Scientist: The target is a bacterial [ribosomal protein bS18]-alanine N-acetyltransferase, with this sequence: MTRVASPADLDAIMAVEQASFDTSRQWSRTSWAEEISPADHRLTLVAGEDEVAAVATFHGFDVADLDRIMVTPAARGQGLAVGLLSRGIDWARSRGCHTMMLEVRRDNDPAISLYQRFGFETISQRPNYYGGGVDALVMSVDLPATTTEENHV

The starting design is a 67-residue minibinder: MRRLEEMTNDELVEYYREEALARSAEYLEAVESGRASEEEVRETRDALLDALGFLRKYQRGRDARRQ

Backbone model:
Amino acid sequence: MTRVASPADLDAIMAVEQASFDTSRQWSRTSWAEEISPADHRLTLVAGEDEVAAVATFHGFDVADLDRIMVTPAARGQGLAVGLLSRGIDWARSRGCHTMMLEVRRDNDPAISLYQRFGFETISQRPNYYGGGVDALVMSVDLPATTTEENHV
Amino acid sequence: MRRLEEMTNDELVEYYREEALARSAEYLEAVESGRASEEEVRETRDALLDALGFLRKYQRGRDARRQ
């Protein structure tokens, strides 16, 4: 079940963060606490059956950004990331955003494939953005009012 | 000016720091002048919040990598 995060979800979000990323790539507890505080220009979603197993966060005004999406290894392959991204795109449209953008590790083929299914295309890259010689791909999708909801998944 | 898509993390932090300063100045001028419409004040506030959102995003990325 996908829902909007609340401050009570902070410990669960940190557990997903710790299960999903090496220490050198983790956001701090303070950063997540700020991210899940209420604001009209950002959205943090959580998903899972009994426990939170996936998190995504977005912000934006005219151009929306997917700032982070993560699914615990044990919960991968169950459509949680698809549901999070779909809800985030709907939110961006409801705000009048015309575009969504993101960065993704060049070597994260599963994530890139997911984003391509939603119509994201690579528009550039940031050299060594993640360190260790790992570039980021910058990907973007246009959010017209009517056409993207007709896709079969 | 470099394209945003090609900037490094450090460059993006500096870019959005400068954006936040500029948008803060515009917002304060709109509020203090007494001539700006409510819509214009809201638009300048939103531009400031947008710059701050991206500044925070890229600061988080930089802070994680500096461990």

How does it sit?

Colleague: Every structure and binding effect here is a computational prediction, not a measurement. The binder's opening loop makes backbone hydrogen bonds to the target's Ser124 and Arg126, and its first helix touches Arg126 and Tyr129. Its second helix runs past the target's Phe61 and His59, across acidic Asp65, Asp67 and Glu103, and on toward Trp27 and Tyr130.

Scientist: Were the binder to carry Arg60Ile, in the second helix, how would it fare?

Colleague: Likely worse than the starting design. Arg60 lies against the target's Trp27 and Ser31 and forms a salt bridge with Glu35. Isoleucine cannot pair charges, which may matter, but this design has no reliable modelled placement to examine.

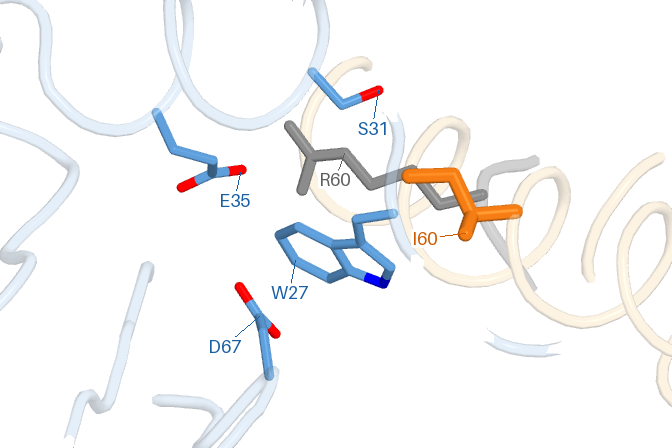
Arg60Ile near the target's Trp27, Ser31, Glu35 and Asp67, with the old side chain gray, the new one orange and target residues blue. These views use one predicted model apiece and draw its polar contacts as dashes; only those that persist from model to model count as bonds in the text.

Scientist: Is Asn9Leu, in the first helix, an upgrade for binding?

Colleague: Yes, a predicted upgrade, and it becomes the running best. Asn9 touches and hydrogen-bonds to the target's Tyr129. Leucine keeps only the contact, so a nonpolar surface seems to suit that ring better. The binder's Arg65 also shifts its hydrogen bond from the backbone of Tyr129 to that of Asn128.

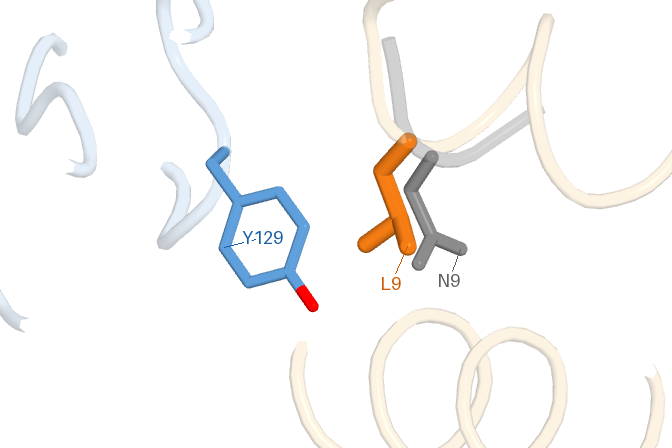
Asn9Leu beside the target's Tyr129.

Scientist: Is the Asp46Met variant, in the second helix, an improvement over the running best?

Colleague: No, it's predicted to be a large step backward. Both side chains touch the target's Phe61, but the binder's Leu49 now loses that ring, and its Thr8 loses the target's Pro127. The longer methionine may unsettle the fit, though the contacts hardly explain so large a drop.

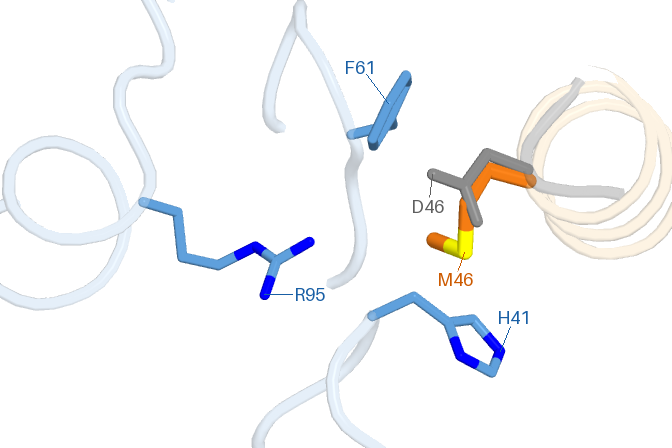
Asp46Met with the target's His41, Phe61 and Arg95.

Scientist: How would Gly53Tyr, further along that helix, fare?

Colleague: Likely better, and it is carried forward with Leu9. Glycine only grazes the target's His59. Tyrosine lies against His59, Asp65 and Asp67 and hydrogen-bonds to both aspartates, apparently filling vacant space with a ring whose polar tip suits the acids. The binder's Asp50 gains a hydrogen bond to His59, and its Arg60 switches salt bridges from Glu35 to Asp67.

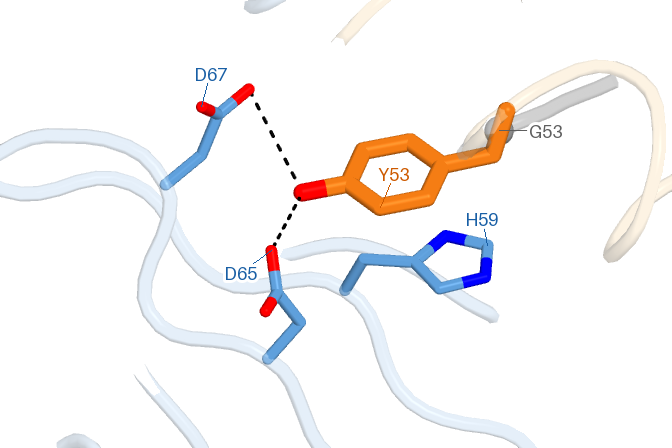
Gly53Tyr with the target's His59, Asp65 and Asp67.

Scientist: Is Glu5Leu, in the opening loop, an upgrade?

Colleague: Yes, the prediction is an upgrade, so it joins Leu9 and Tyr53 in the running best. Glu5 touches the target's Ile123 and Ser124, with a backbone hydrogen bond to Ser124. Leucine rests against Ile123, and its backbone bonds to both Ser124 and Arg126. An uncharged side chain is plausibly a better neighbour for oily isoleucine.

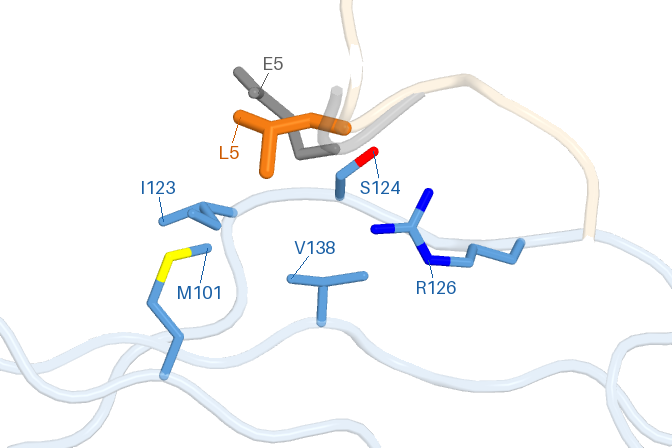
Glu5Leu with the target's Met101, Ile123, Ser124, Arg126 and Val138.

Scientist: Next door, is Glu6Tyr an improvement?

Colleague: No, it's predicted to be on par, so Glu6 stays. Either residue only brushes the target's Ser124 and Arg126, and the ring finds no real surface to cover.

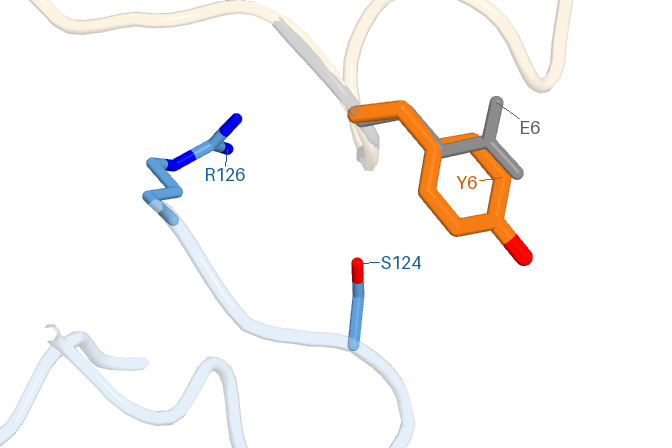
Glu6Tyr near the target's Ser124 and Arg126.

Scientist: Were the running best to carry Arg60Leu, how would it do?

Colleague: Likely worse. Arg60 now touches the target's Trp27 and pairs with Asp67. Leucine keeps Trp27 and adds Ser31, but loses the salt bridge. The binder's Arg56 gains bonds to Glu35 and the Ser31 backbone, apparently without compensating. Together with the isoleucine result, this suggests the positive charge matters.

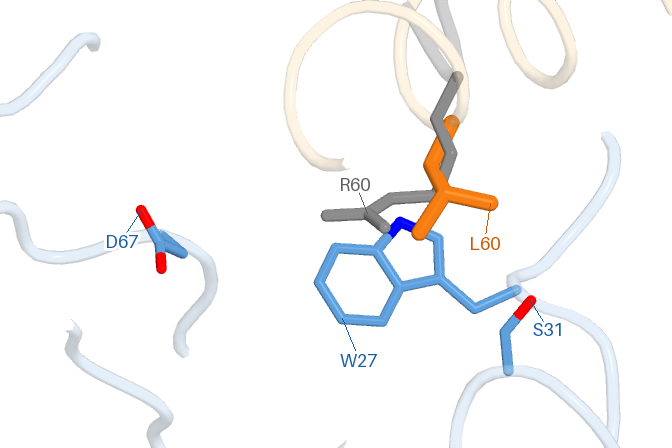
Arg60Leu with the target's Trp27, Ser31 and Asp67.

Scientist: Is Phe54Val, in the second helix, an upgrade?

Colleague: No, it's a large predicted downgrade. Phenylalanine covers the target's His59 and Asp65, which short valine scarcely reaches. Although some contacts form elsewhere, the binder's Tyr53 lets go of Asp65, and its Asp50 loses the hydrogen bond to His59. The ring seems to support its neighbours too.

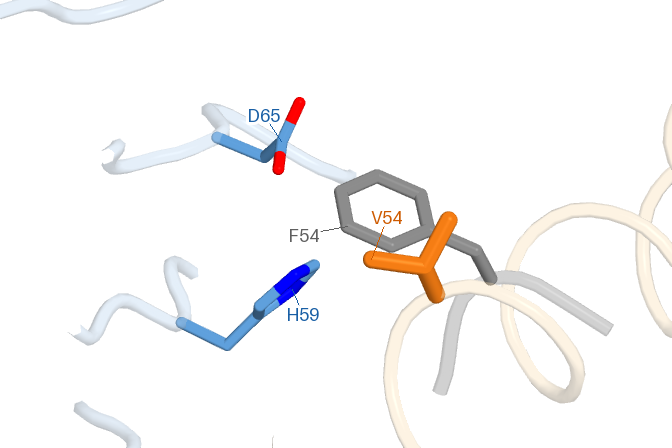
Phe54Val with the target's His59 and Asp65.

Scientist: Back in the opening loop, does Leu5Tyr improve on the running best?

Colleague: No, it's expected to be on par, and Leu5 stays. Tyrosine keeps the contact with the target's Ile123 and the same backbone bonds, while also touching Ser124. A ring appears to serve as well as leucine.

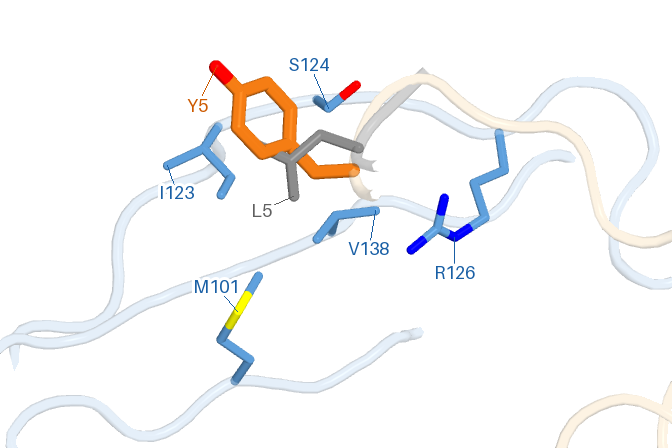
Leu5Tyr with the target's Met101, Ile123, Ser124, Arg126 and Val138.

Scientist: And how would Leu5Gly fare?

Colleague: Likely worse. The contact with the target's Ile123 disappears, as does the backbone bond to Arg126, leaving the one to Ser124. Glycine also makes loops more flexible. I infer that a sizeable, uncharged side chain helps hold this loop against the target's strand.

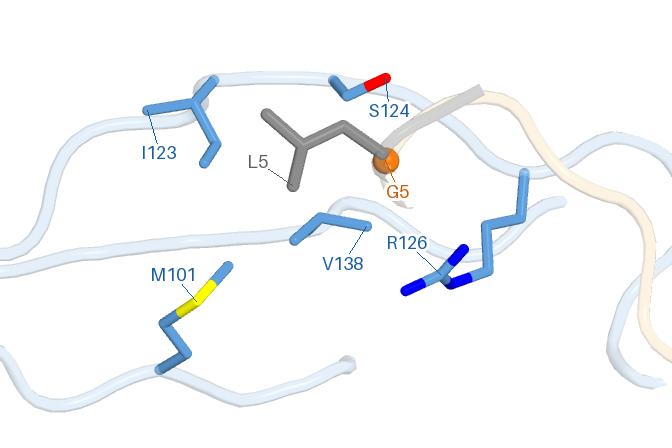
Leu5Gly with the target's Met101, Ile123, Ser124, Arg126 and Val138.

Scientist: Is Leu49Val, in the second helix, an upgrade?

Colleague: No, it's a sideways move in the prediction, so Leu49 remains. Valine keeps leucine's contact with the target's Phe61 and also touches His41. Either nonpolar side chain seems adequate.

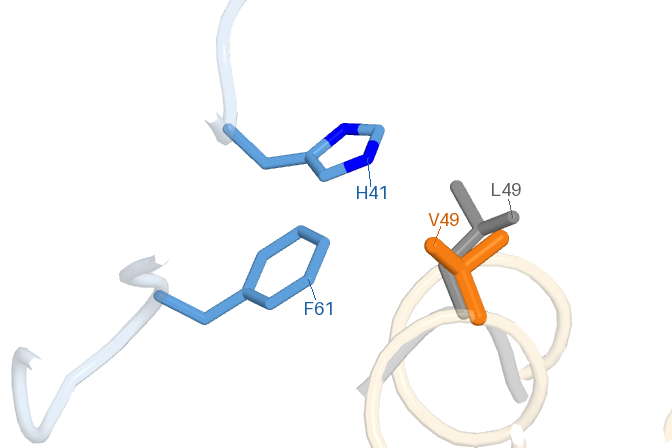
Leu49Val with the target's His41 and Phe61.

Scientist: Is Leu21Ala, in the first helix, an improvement?

Colleague: No, predicted binding is about level, and the edit is not kept. Neither residue makes lasting contact with the target, which probably explains why.

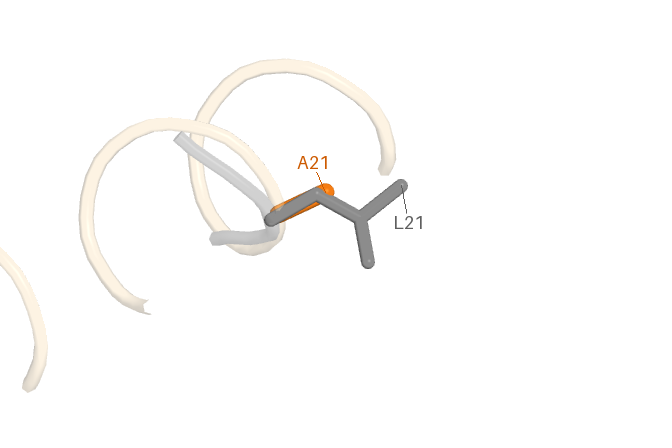
Leu21Ala, with no target residue close enough to be drawn.

Scientist: Were the opening loop to carry Glu6Thr, what then?

Colleague: Likely on par with the running best, which stands. Threonine skims the target's Gln125 and Pro127 as well as the Ser124 and Arg126 that glutamate brushes. As with tyrosine, such glancing contacts seem to add little.

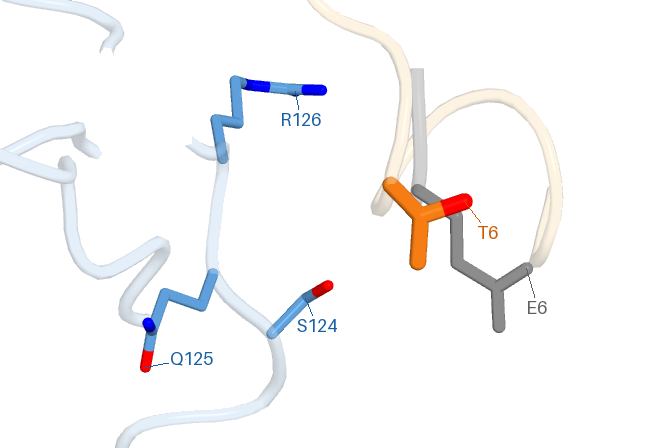
Glu6Thr near the target's Ser124, Gln125 and Arg126.

Scientist: Is Gln67Asn, at the binder's C-terminus, an upgrade?

Colleague: No, it's a predicted sideways move, so Gln67 stays. Glutamine just grazes the target's Ser24, and the shorter asparagine holds no contact. There is apparently little to lose.

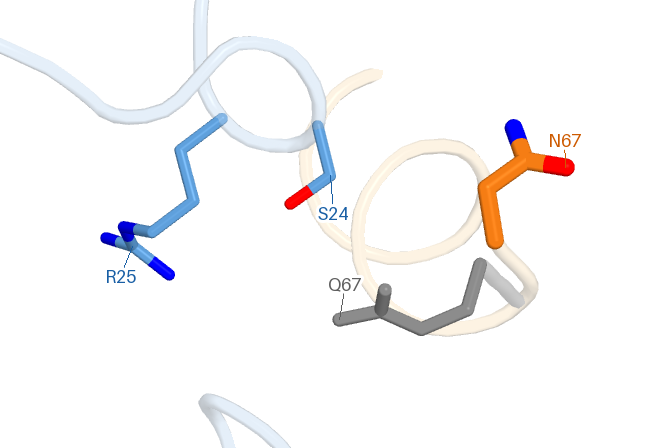
Gln67Asn near the target's Ser24 and Arg25.

Scientist: Is the Lys57His variant, in the second helix, an improvement?

Colleague: No, it's a big step backward in predicted binding. Lysine forms salt bridges with the target's Asp65 and Glu103 and touches Asp67. Histidine hydrogen-bonds to Asp67 and Glu103, but it is shorter and mostly neutral, probably a poor substitute amid so much negative charge. The binder's Tyr53 also leaves Asp65 for His41 and Phe61, and its Asp50 loses the bond to His59.

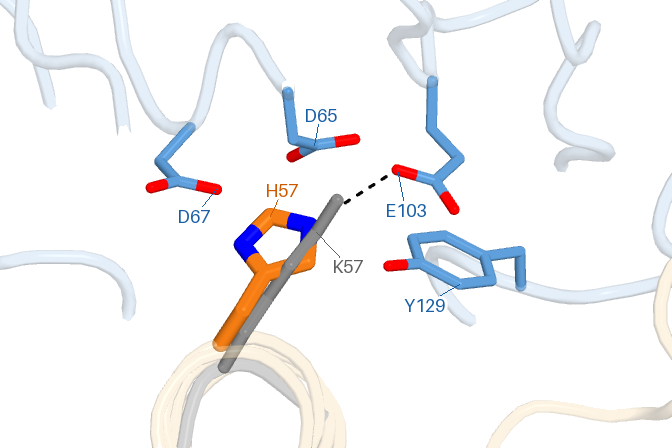
Lys57His with the target's Asp65, Asp67, Glu103 and Tyr129.

Scientist: How would Tyr53Thr fare against the running best?

Colleague: Likely worse. Threonine still touches the target's His59 and hydrogen-bonds to His41, but gives up tyrosine's hold on Asp65 and Asp67. The binder's Asp50–His59 hydrogen bond and Arg60–Asp67 salt bridge with the target go too. Like glycine, threonine seems too short to reach the aspartates.

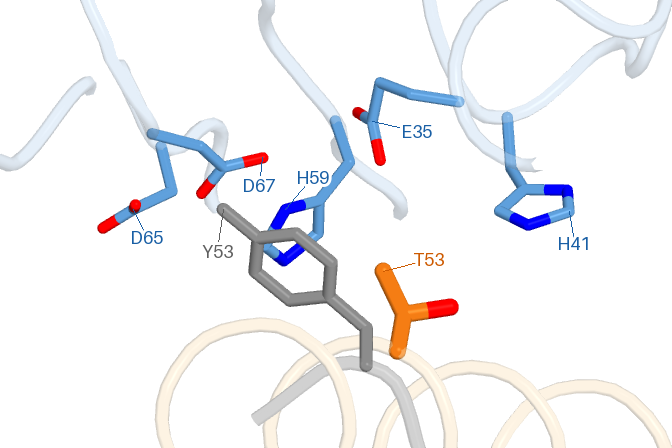
Tyr53Thr with the target's Glu35, His41, His59, Asp65 and Asp67.

Scientist: Is Tyr58Leu, also in the second helix, an upgrade?

Colleague: No, the predicted downgrade is large. Tyr58 hydrogen-bonds to the target's Glu103 and leans against Tyr129. Leucine has neither hydroxyl nor ring, but its design gets no dependable placement, so I can't say which loss matters more.

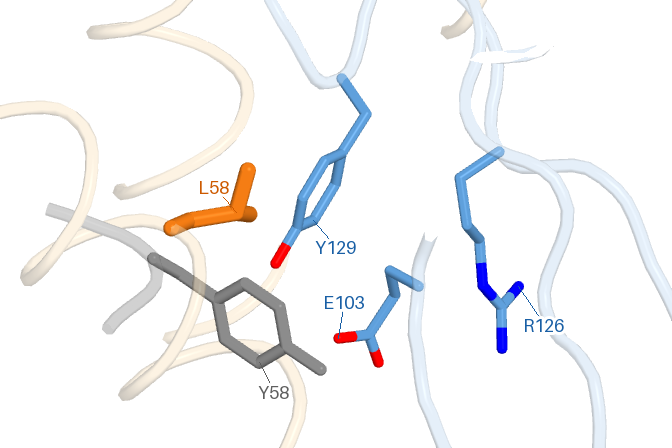
Tyr58Leu with the target's Glu103, Arg126 and Tyr129.

Scientist: Which design is best overall?

Colleague: The one carrying Glu5Leu, Asn9Leu and Gly53Tyr. It is predicted to bind far better than the start, with a confidently modelled interface. Its sequence is: MRRLLEMTLDELVEYYREEALARSAEYLEAVESGRASEEEVRETRDALLDALYFLRKYQRGRDARRQ

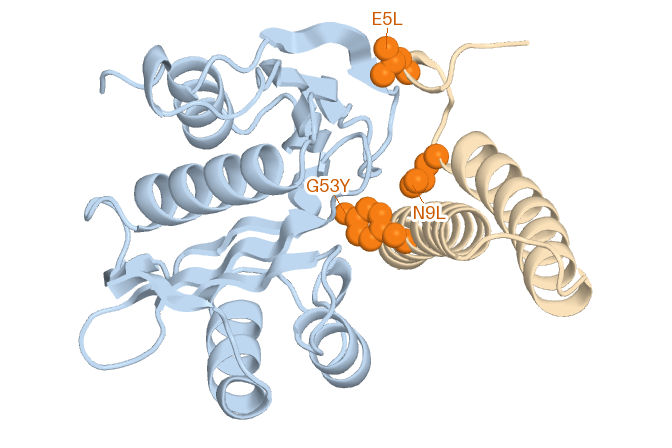
The whole final complex, with the target pale blue, the binder pale orange and the side chains that differ from the start as orange spheres.

Scientist: So what does this target want from a binder?

Colleague: The predictions favor a second helix that presents rings and positive charges. The binder's Tyr53 and Phe54 cover the target's His59 and Asp65, and its Tyr58 links Glu103 and Tyr129. Its Lys57 and Arg60 supply long, positive side chains for the acidic patch of Asp65, Asp67 and Glu103.

Toward the binder's N-terminus, they favor leucine or tyrosine at position 5 against the target's Ile123, loop backbone bonds to Ser124 and Arg126, and leucine at position 9 against Tyr129. Position 49 accepts leucine or valine beside the target's Phe61, and binder positions 6, 21 and 67 tolerate the edits tried.

They argue against shrinking the binder's rings at 53, 54 and 58, removing the charge at 57 or 60, putting glycine at 5, or replacing Asp46 with methionine.